# A minibinder against precorrin-2 dehydrogenase

The binder covers a surface of Oscillospiraceae precorrin-2 dehydrogenase made of several loops and the helices beside them, with small nonpolar side chains, a few aspartates and a flank of arginines. All structures and outcomes here are computed, and none has been measured.

Target: MDQPAYFPLFVNLSGKRVAVFGGGTVGLRRAQVLSGFGAQVTVISPAFAGQPDGVQLLCRAYSPGDCAGYALVIAATDSRTVNRAVVEECRALGIPVNAADAPGECDFYFPAIARRGSLVAGVTASNTGHRLAAQAARQIRELLDRIEQAEL

Starting binder, 77 residues: GYYDVSAKGPSEGSIKTMNAILALAKKYNLEIEDFDMQYLPGGYVTYYFEVKDEKKAKRLEKILEKEYIDVELKKLD

Predicted starting complex, target first:
Amino acid sequence: MDQPAYFPLFVNLSGKRVAVFGGGTVGLRRAQVLSGFGAQVTVISPAFAGQPDGVQLLCRAYSPGDCAGYALVIAATDSRTVNRAVVEECRALGIPVNAADAPGECDFYFPAIARRGSLVAGVTASNTGHRLAAQAARQIRELLDRIEQAEL
Amino acid sequence: GYYDVSAKGPSEGSIKTMNAILALAKKYNLEIEDFDMQYLPGGYVTYYFEVKDEKKAKRLEKILEKEYIDVELKKLD
């Protein structure tokens, strides 16, 4: 079974409520990226590996019902069982969800991002070309830097 | 330059594993620039780490070699 071809959309997250379940570095980095695009991000976890700026931390474990009211959800806990439960709740509520440990359970891909000023590029080779997507994003970042430096 | 350090392991518990490696890297100030996971057939995952500093990349490689298989270090252009 081949990987899906993810269609690239630019989603307006400004002012939208977003939940990230899991306070380890994986979850916190995703929360920071989403916050950088204007989302009102809440990270829900019994423990946290850090305190990134621009996100709200809620110190407790996932409980059924916690997905309600969010526009978008990330499941990134250390527990496959909890992440599956988050995905199932989101599916029942019609909320888009990404499970960091289960590519087949995701409604959207979390891409490699190149950003410079107002320019944003996202790169994905889905789950099969991580190194290629990461290298492309790095080269695109360099390109975007050169484009902006060409102003005089 | 950038260096790519990678290691392969069972996909079960992959987020816990990634978070543990990243916590260890922070403890040793290894300055991971980027990381990701690529899921493979047969229940395996490859963990990827990008590191700018060669000495830090080599130290991460040695740390991973204690507990993981197929540990590789590659210089990126």

The binder's first helix lies against target G24–V26, A76–D78 and A100–D101. Its strands reach target R29, P103, N127–R131 and R138. Each design is built on the best design so far and compared with it.

## I15→A/D34→N/Y48→R

Predicted binding is greatly reduced, and no reliable complex emerges. Binder I15 originally rests against target A76–D78, A100 and D101, binder D34 pairs with target R29, and binder Y48 lies on target H130 and R131. The substitutions shrink a nonpolar contact, remove a charge partner and put arginine beside arginine, any of which could be responsible.

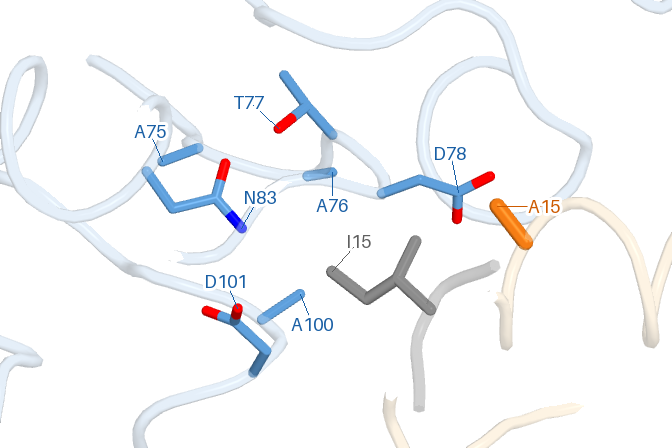
I15→A near target A76, T77, D78, A100 and D101, with the old side chain gray, the new one orange and the target blue. These views use one predicted model apiece and draw its polar contacts as dashes; only those that persist from model to model count as bonds in the text.

## Q38→E/Y39→F

This pair improves predicted binding and becomes the best design so far. Binder E38 gives up the glutamine's hydrogen bond to the target T128 backbone, but still touches T128 and now reaches H130. Binder F39 keeps the ring against target D101 and P103, while the backbone hydrogen bond to N127 disappears. An acid may suit the neighborhood of target H130 and R131, though the two substitutions cannot be separated.

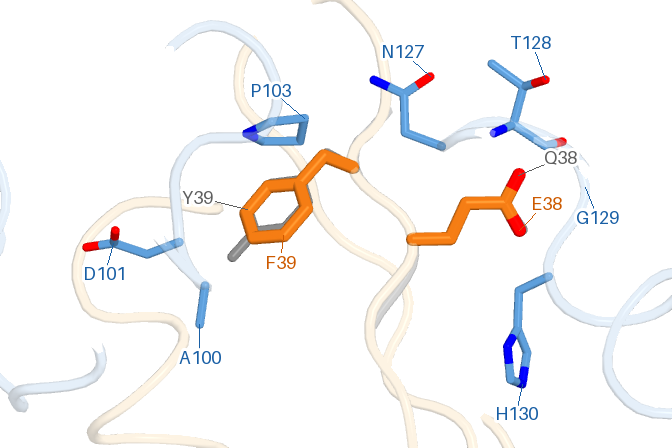
Q38→E and Y39→F beside target D101, P103, N127, T128 and H130.

## I15→F/E38→D/F39→N

These substitutions are expected to hurt badly, leaving the binder without a dependable placement. Phenylalanine may crowd the target loops around binder position 15. Aspartate has less reach toward target T128 and H130, and asparagine offers no ring to target P103.

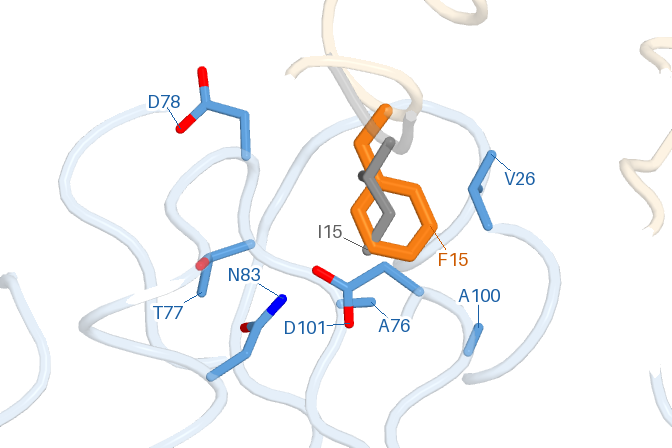
I15→F among target V26, A76, T77, D78, A100 and D101.

## K16→Y/L22→T/M37→S

Predicted binding is reduced. Binder Y16 stays against target D78, T22 adds a hydrogen bond to target T25, and S37 gains a backbone hydrogen bond to target H130, as does binder Y48. However, binder N19 loses its hydrogen bond to D78 and its packing against V26, and binder E38 leaves H130. The new bonds apparently do not repay those losses.

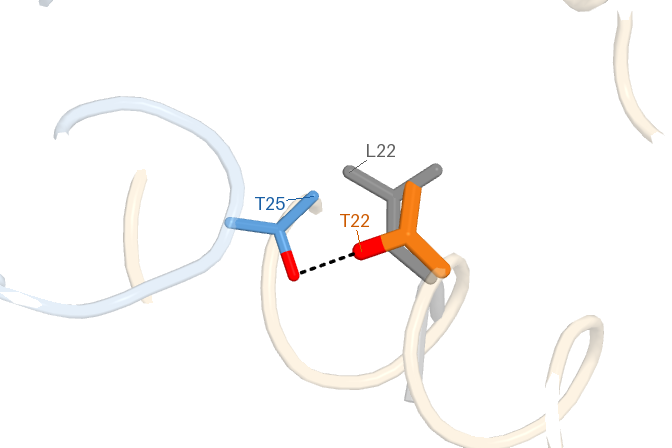
L22→T next to target T25.

## I15→V/K52→D

Here predicted binding is essentially unchanged, and neither substitution is kept. Binder V15 retains target T77, A100 and D101 and trades A76 and D78 for V26, so a smaller branched side chain seems to fit. Binder loop position 52 makes no lasting target contact with either charge.

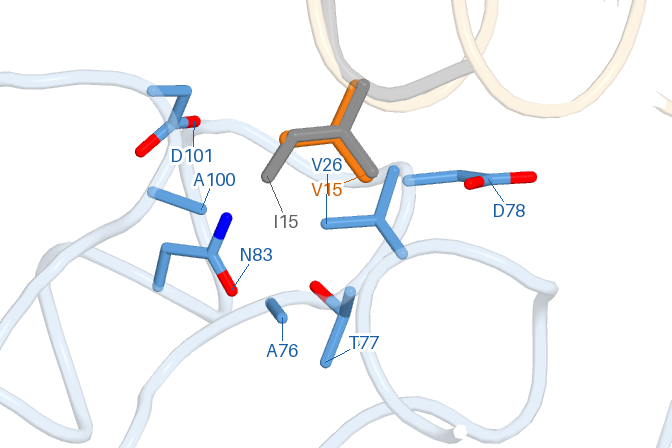
I15→V with target V26, A76, T77, D78, A100 and D101.

## D4→S/S14→F

Predicted binding falls sharply, with no credible complex. Serine cannot maintain binder D4's salt bridge to target R131. Binder S14 only grazes target D101, and a phenyl ring may be too bulky there.

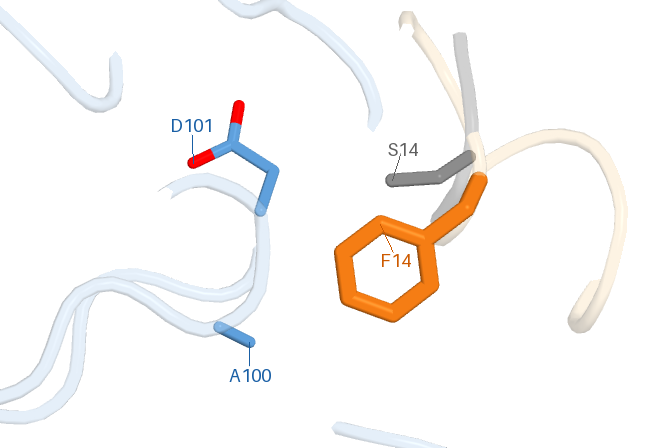
S14→F beside target A100 and D101.

## K16→L/N19→Y

The pair is expected to hurt severely, and the binder finds no settled position. Binder N19 normally sits against target G24 and V26, hydrogen bonding to D78 and the backbone of T25 and V26. Tyrosine is unlikely to reproduce that compact arrangement. Leucine also removes the binder's positive charge at 16, next to target D78.

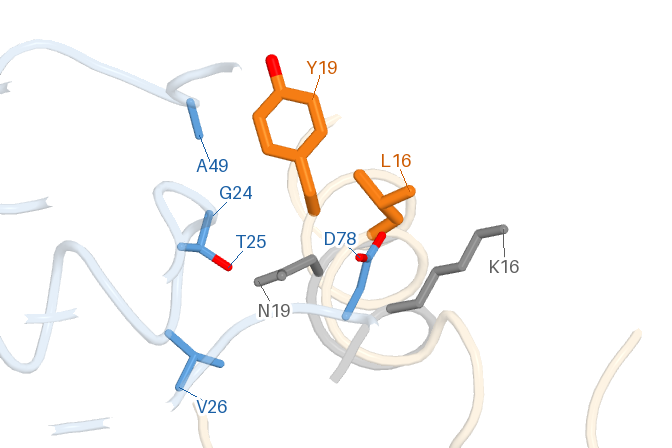
K16→L and N19→Y near target G24, T25, V26 and D78.

## I32→V/T46→I

Predicted binding stays about level, so the best design so far stands. Neither binder position consistently touches the target, before or after. Binder Y2 loses its contact with target R138 at no evident cost.

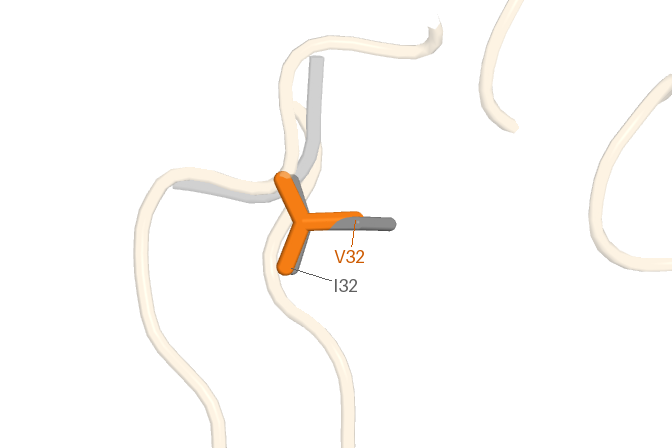
I32→V, with no target residue close enough to be drawn.

## K16→R/F39→M

The result is reduced predicted binding. Binder R16 still meets target D78, and M39 still meets D101 and P103, but their neighbors shift. Binder D36 leaves target H130 for a salt bridge with R30, and binder N19 stops packing against V26. Binder M37 and E38 gain backbone hydrogen bonds to target H130 and R131, respectively. Flexible methionine may position the strand less well than a ring, though R16 could also contribute.

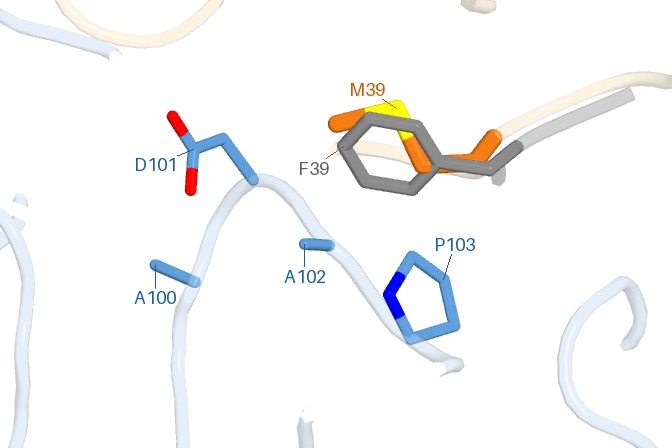
F39→M against target A100, D101, A102 and P103.

## N19→Y/K74→R

Predicted binding is far weaker, and no convincing complex forms. Arginine at binder position 74 preserves the positive charge already close to target R131. This second large loss with Y19, now alongside a conservative substitution, suggests that the asparagine's hydrogen bonds matter.

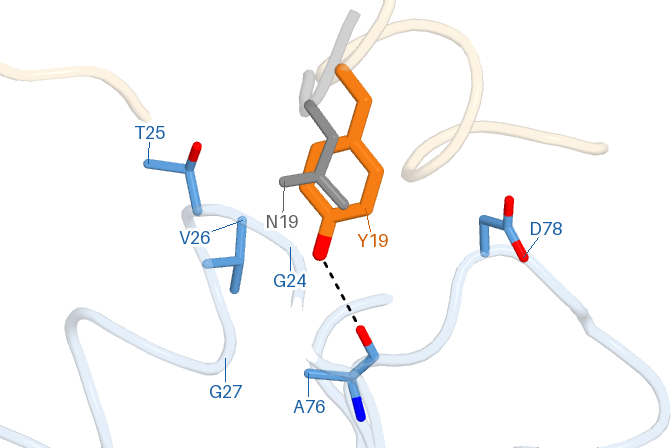
N19→Y beside target G24, T25, V26 and D78.

## I15→R/K74→D

A steep drop in predicted binding follows, with the binder's placement uncertain. Aspartate at binder position 74 should relieve repulsion from target R131. I15→R therefore seems the likelier culprit, since it puts a long, charged side chain where a compact nonpolar one fits, even with target D78 and D101 nearby.

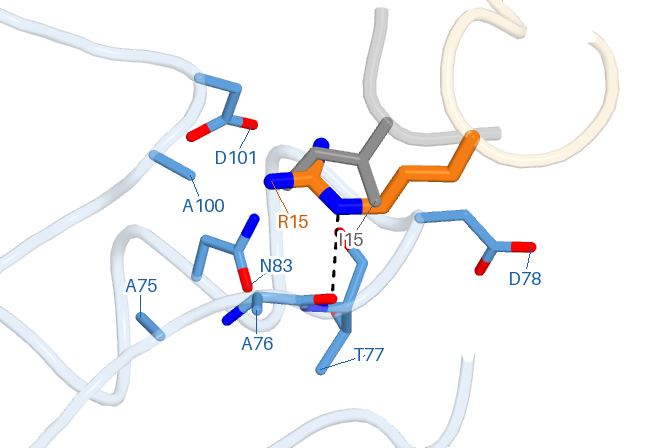
I15→R among target A76, T77, D78, A100 and D101.

## D4→E/I15→V/I32→V

Predicted binding is improved, and all three substitutions are carried forward. Binder E4 keeps the salt bridge to target R131, V15 nestles against target T77, A100 and D101, and V32 still has no stable target contact. Binder Y2 leaves target R138.

Both valines have appeared in designs with level outcomes, hinting that glutamate's extra reach helps. No design isolates it, however, and the contacts do not explain the gain.

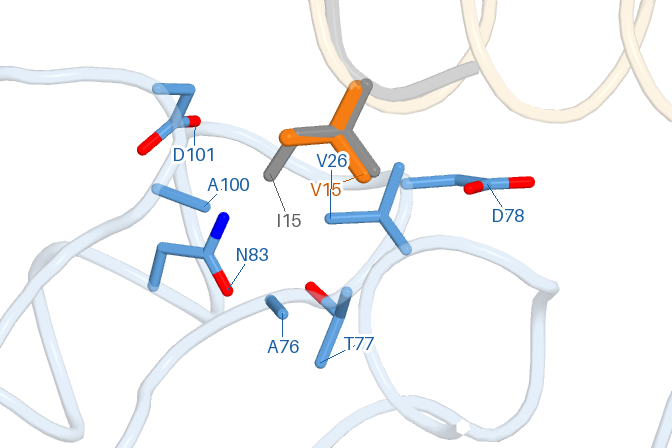
I15→V near target V26, T77, A100 and D101.

## E50→F/K52→D/E67→K

This combination is expected to hurt. Binder position 50 exchanges a salt bridge with target R138 for nonpolar contact with A134, while positions 52 and 67 remain off the interface. Binder L76 also loses R138. New contacts from binder Y2, E4 and V32 to target R138, R131 and R29, respectively, do not seem to compensate.

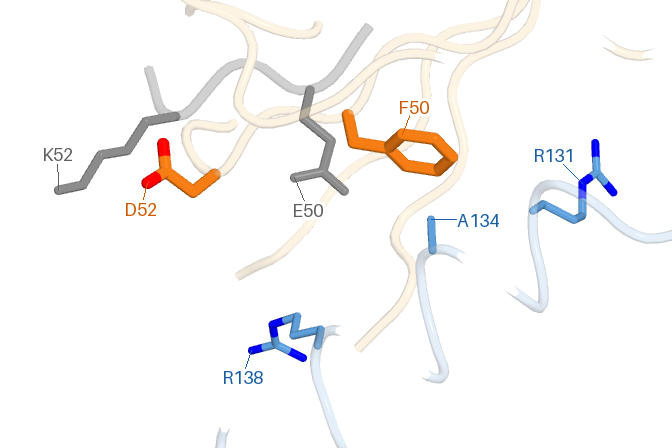
E50→F and K52→D, with target R131, A134 and R138.

## S6→H/S14→E/L22→V

Predicted binding is much reduced, and no trustworthy complex remains. Histidine replaces the binder serine that hydrogen bonds to target R131, glutamate brings a like charge toward target D101, and valine shortens the side chain resting on target T25. Each is a plausible liability.

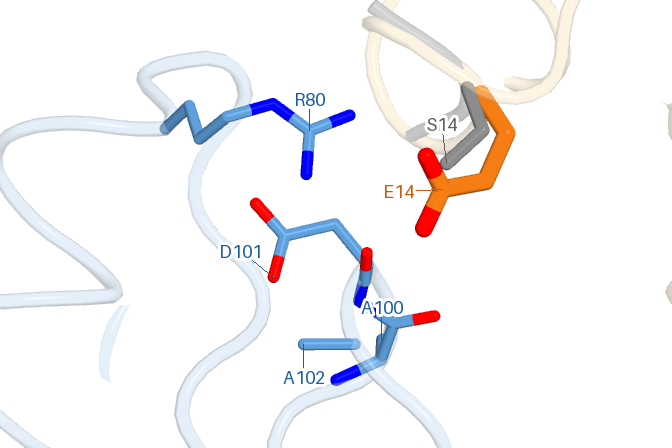
S14→E near target R80, A100, D101 and A102.

## E12→D/E50→F

These substitutions reduce predicted binding. Binder position 12 has no persistent target contact either way. F50 again touches target A134 instead of pairing with R138, binder L76 again loses R138, and binder E72 loses its salt bridge to R131. The repeated pattern suggests that this basic patch prefers an acid to a ring.

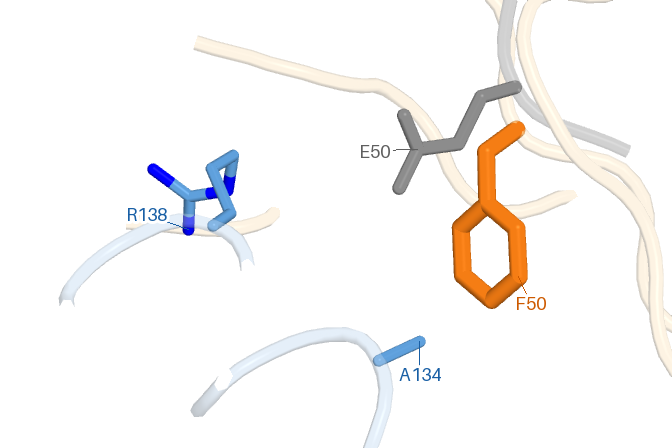
E50→F beside target A134 and R138.

## V15→I/E38→Y

The predicted effect is reduced binding. Binder I15 regains target A76, while Y38 touches target H130 but loses T128. Binder D36 loses its hydrogen bond to H130 and N19 its packing against target V26, although binder F35 gains a backbone hydrogen bond to target R29. Isoleucine and valine performed similarly earlier, so tyrosine is the more likely cause.

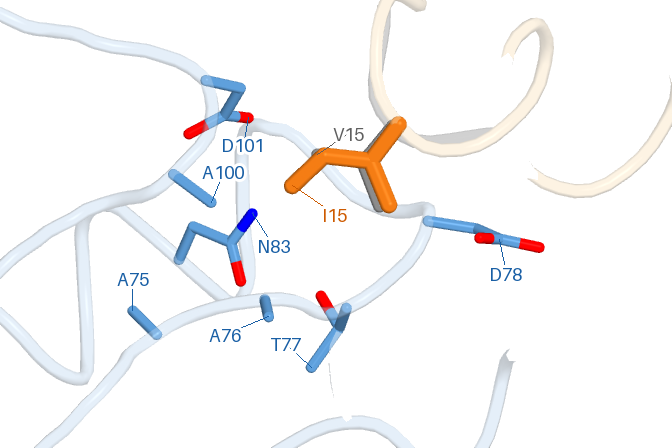
V15→I among target A76, T77, D78, A100 and D101.

## The final design

The best design overall carries D4→E/I15→V/I32→V/Q38→E/Y39→F. Its predicted binding is improved over the start, and its interface is modelled with confidence.

Final sequence: GYYEVSAKGPSEGSVKTMNAILALAKKYNLEVEDFDMEFLPGGYVTYYFEVKDEKKAKRLEKILEKEYIDVELKKLD

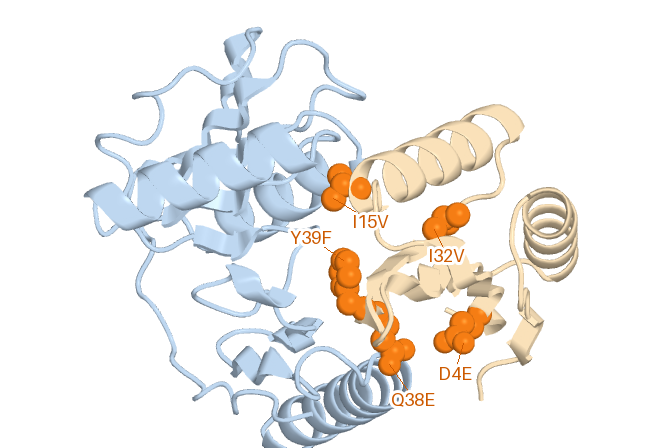
The final complex, with the target pale blue, the binder pale orange and the side chains that differ from the start as orange spheres.

## What this target wants

On the binder's first helix, the predictions favor valine or isoleucine at 15, against target T77, A100 and D101, and asparagine at 19, bonding to D78 and the T25–V26 backbone. The best design also keeps a small serine at 14, K16 beside target D78, and nonpolar M18 and L22 over target V26 and T25.

On the strands, they favor phenylalanine at 39 against target P103, with D36 and E38 around target H130. Binder F35 covers target T25, V26 and R29, and Y48 lies on H130 and R131. The target's arginines are best met by acids: binder E4 and E72 at R131, supported by S6, and binder E50 at R138.

Because every design combines substitutions, the cautions are inferences. The predictions argue against tyrosine at 19 or 38, alanine, phenylalanine or arginine at 15, bulk or negative charge at 14, and removing the acids at 4 and 50. They also disfavor new hydrogen bonds that come at the expense of the existing contacts around binder N19 and D36.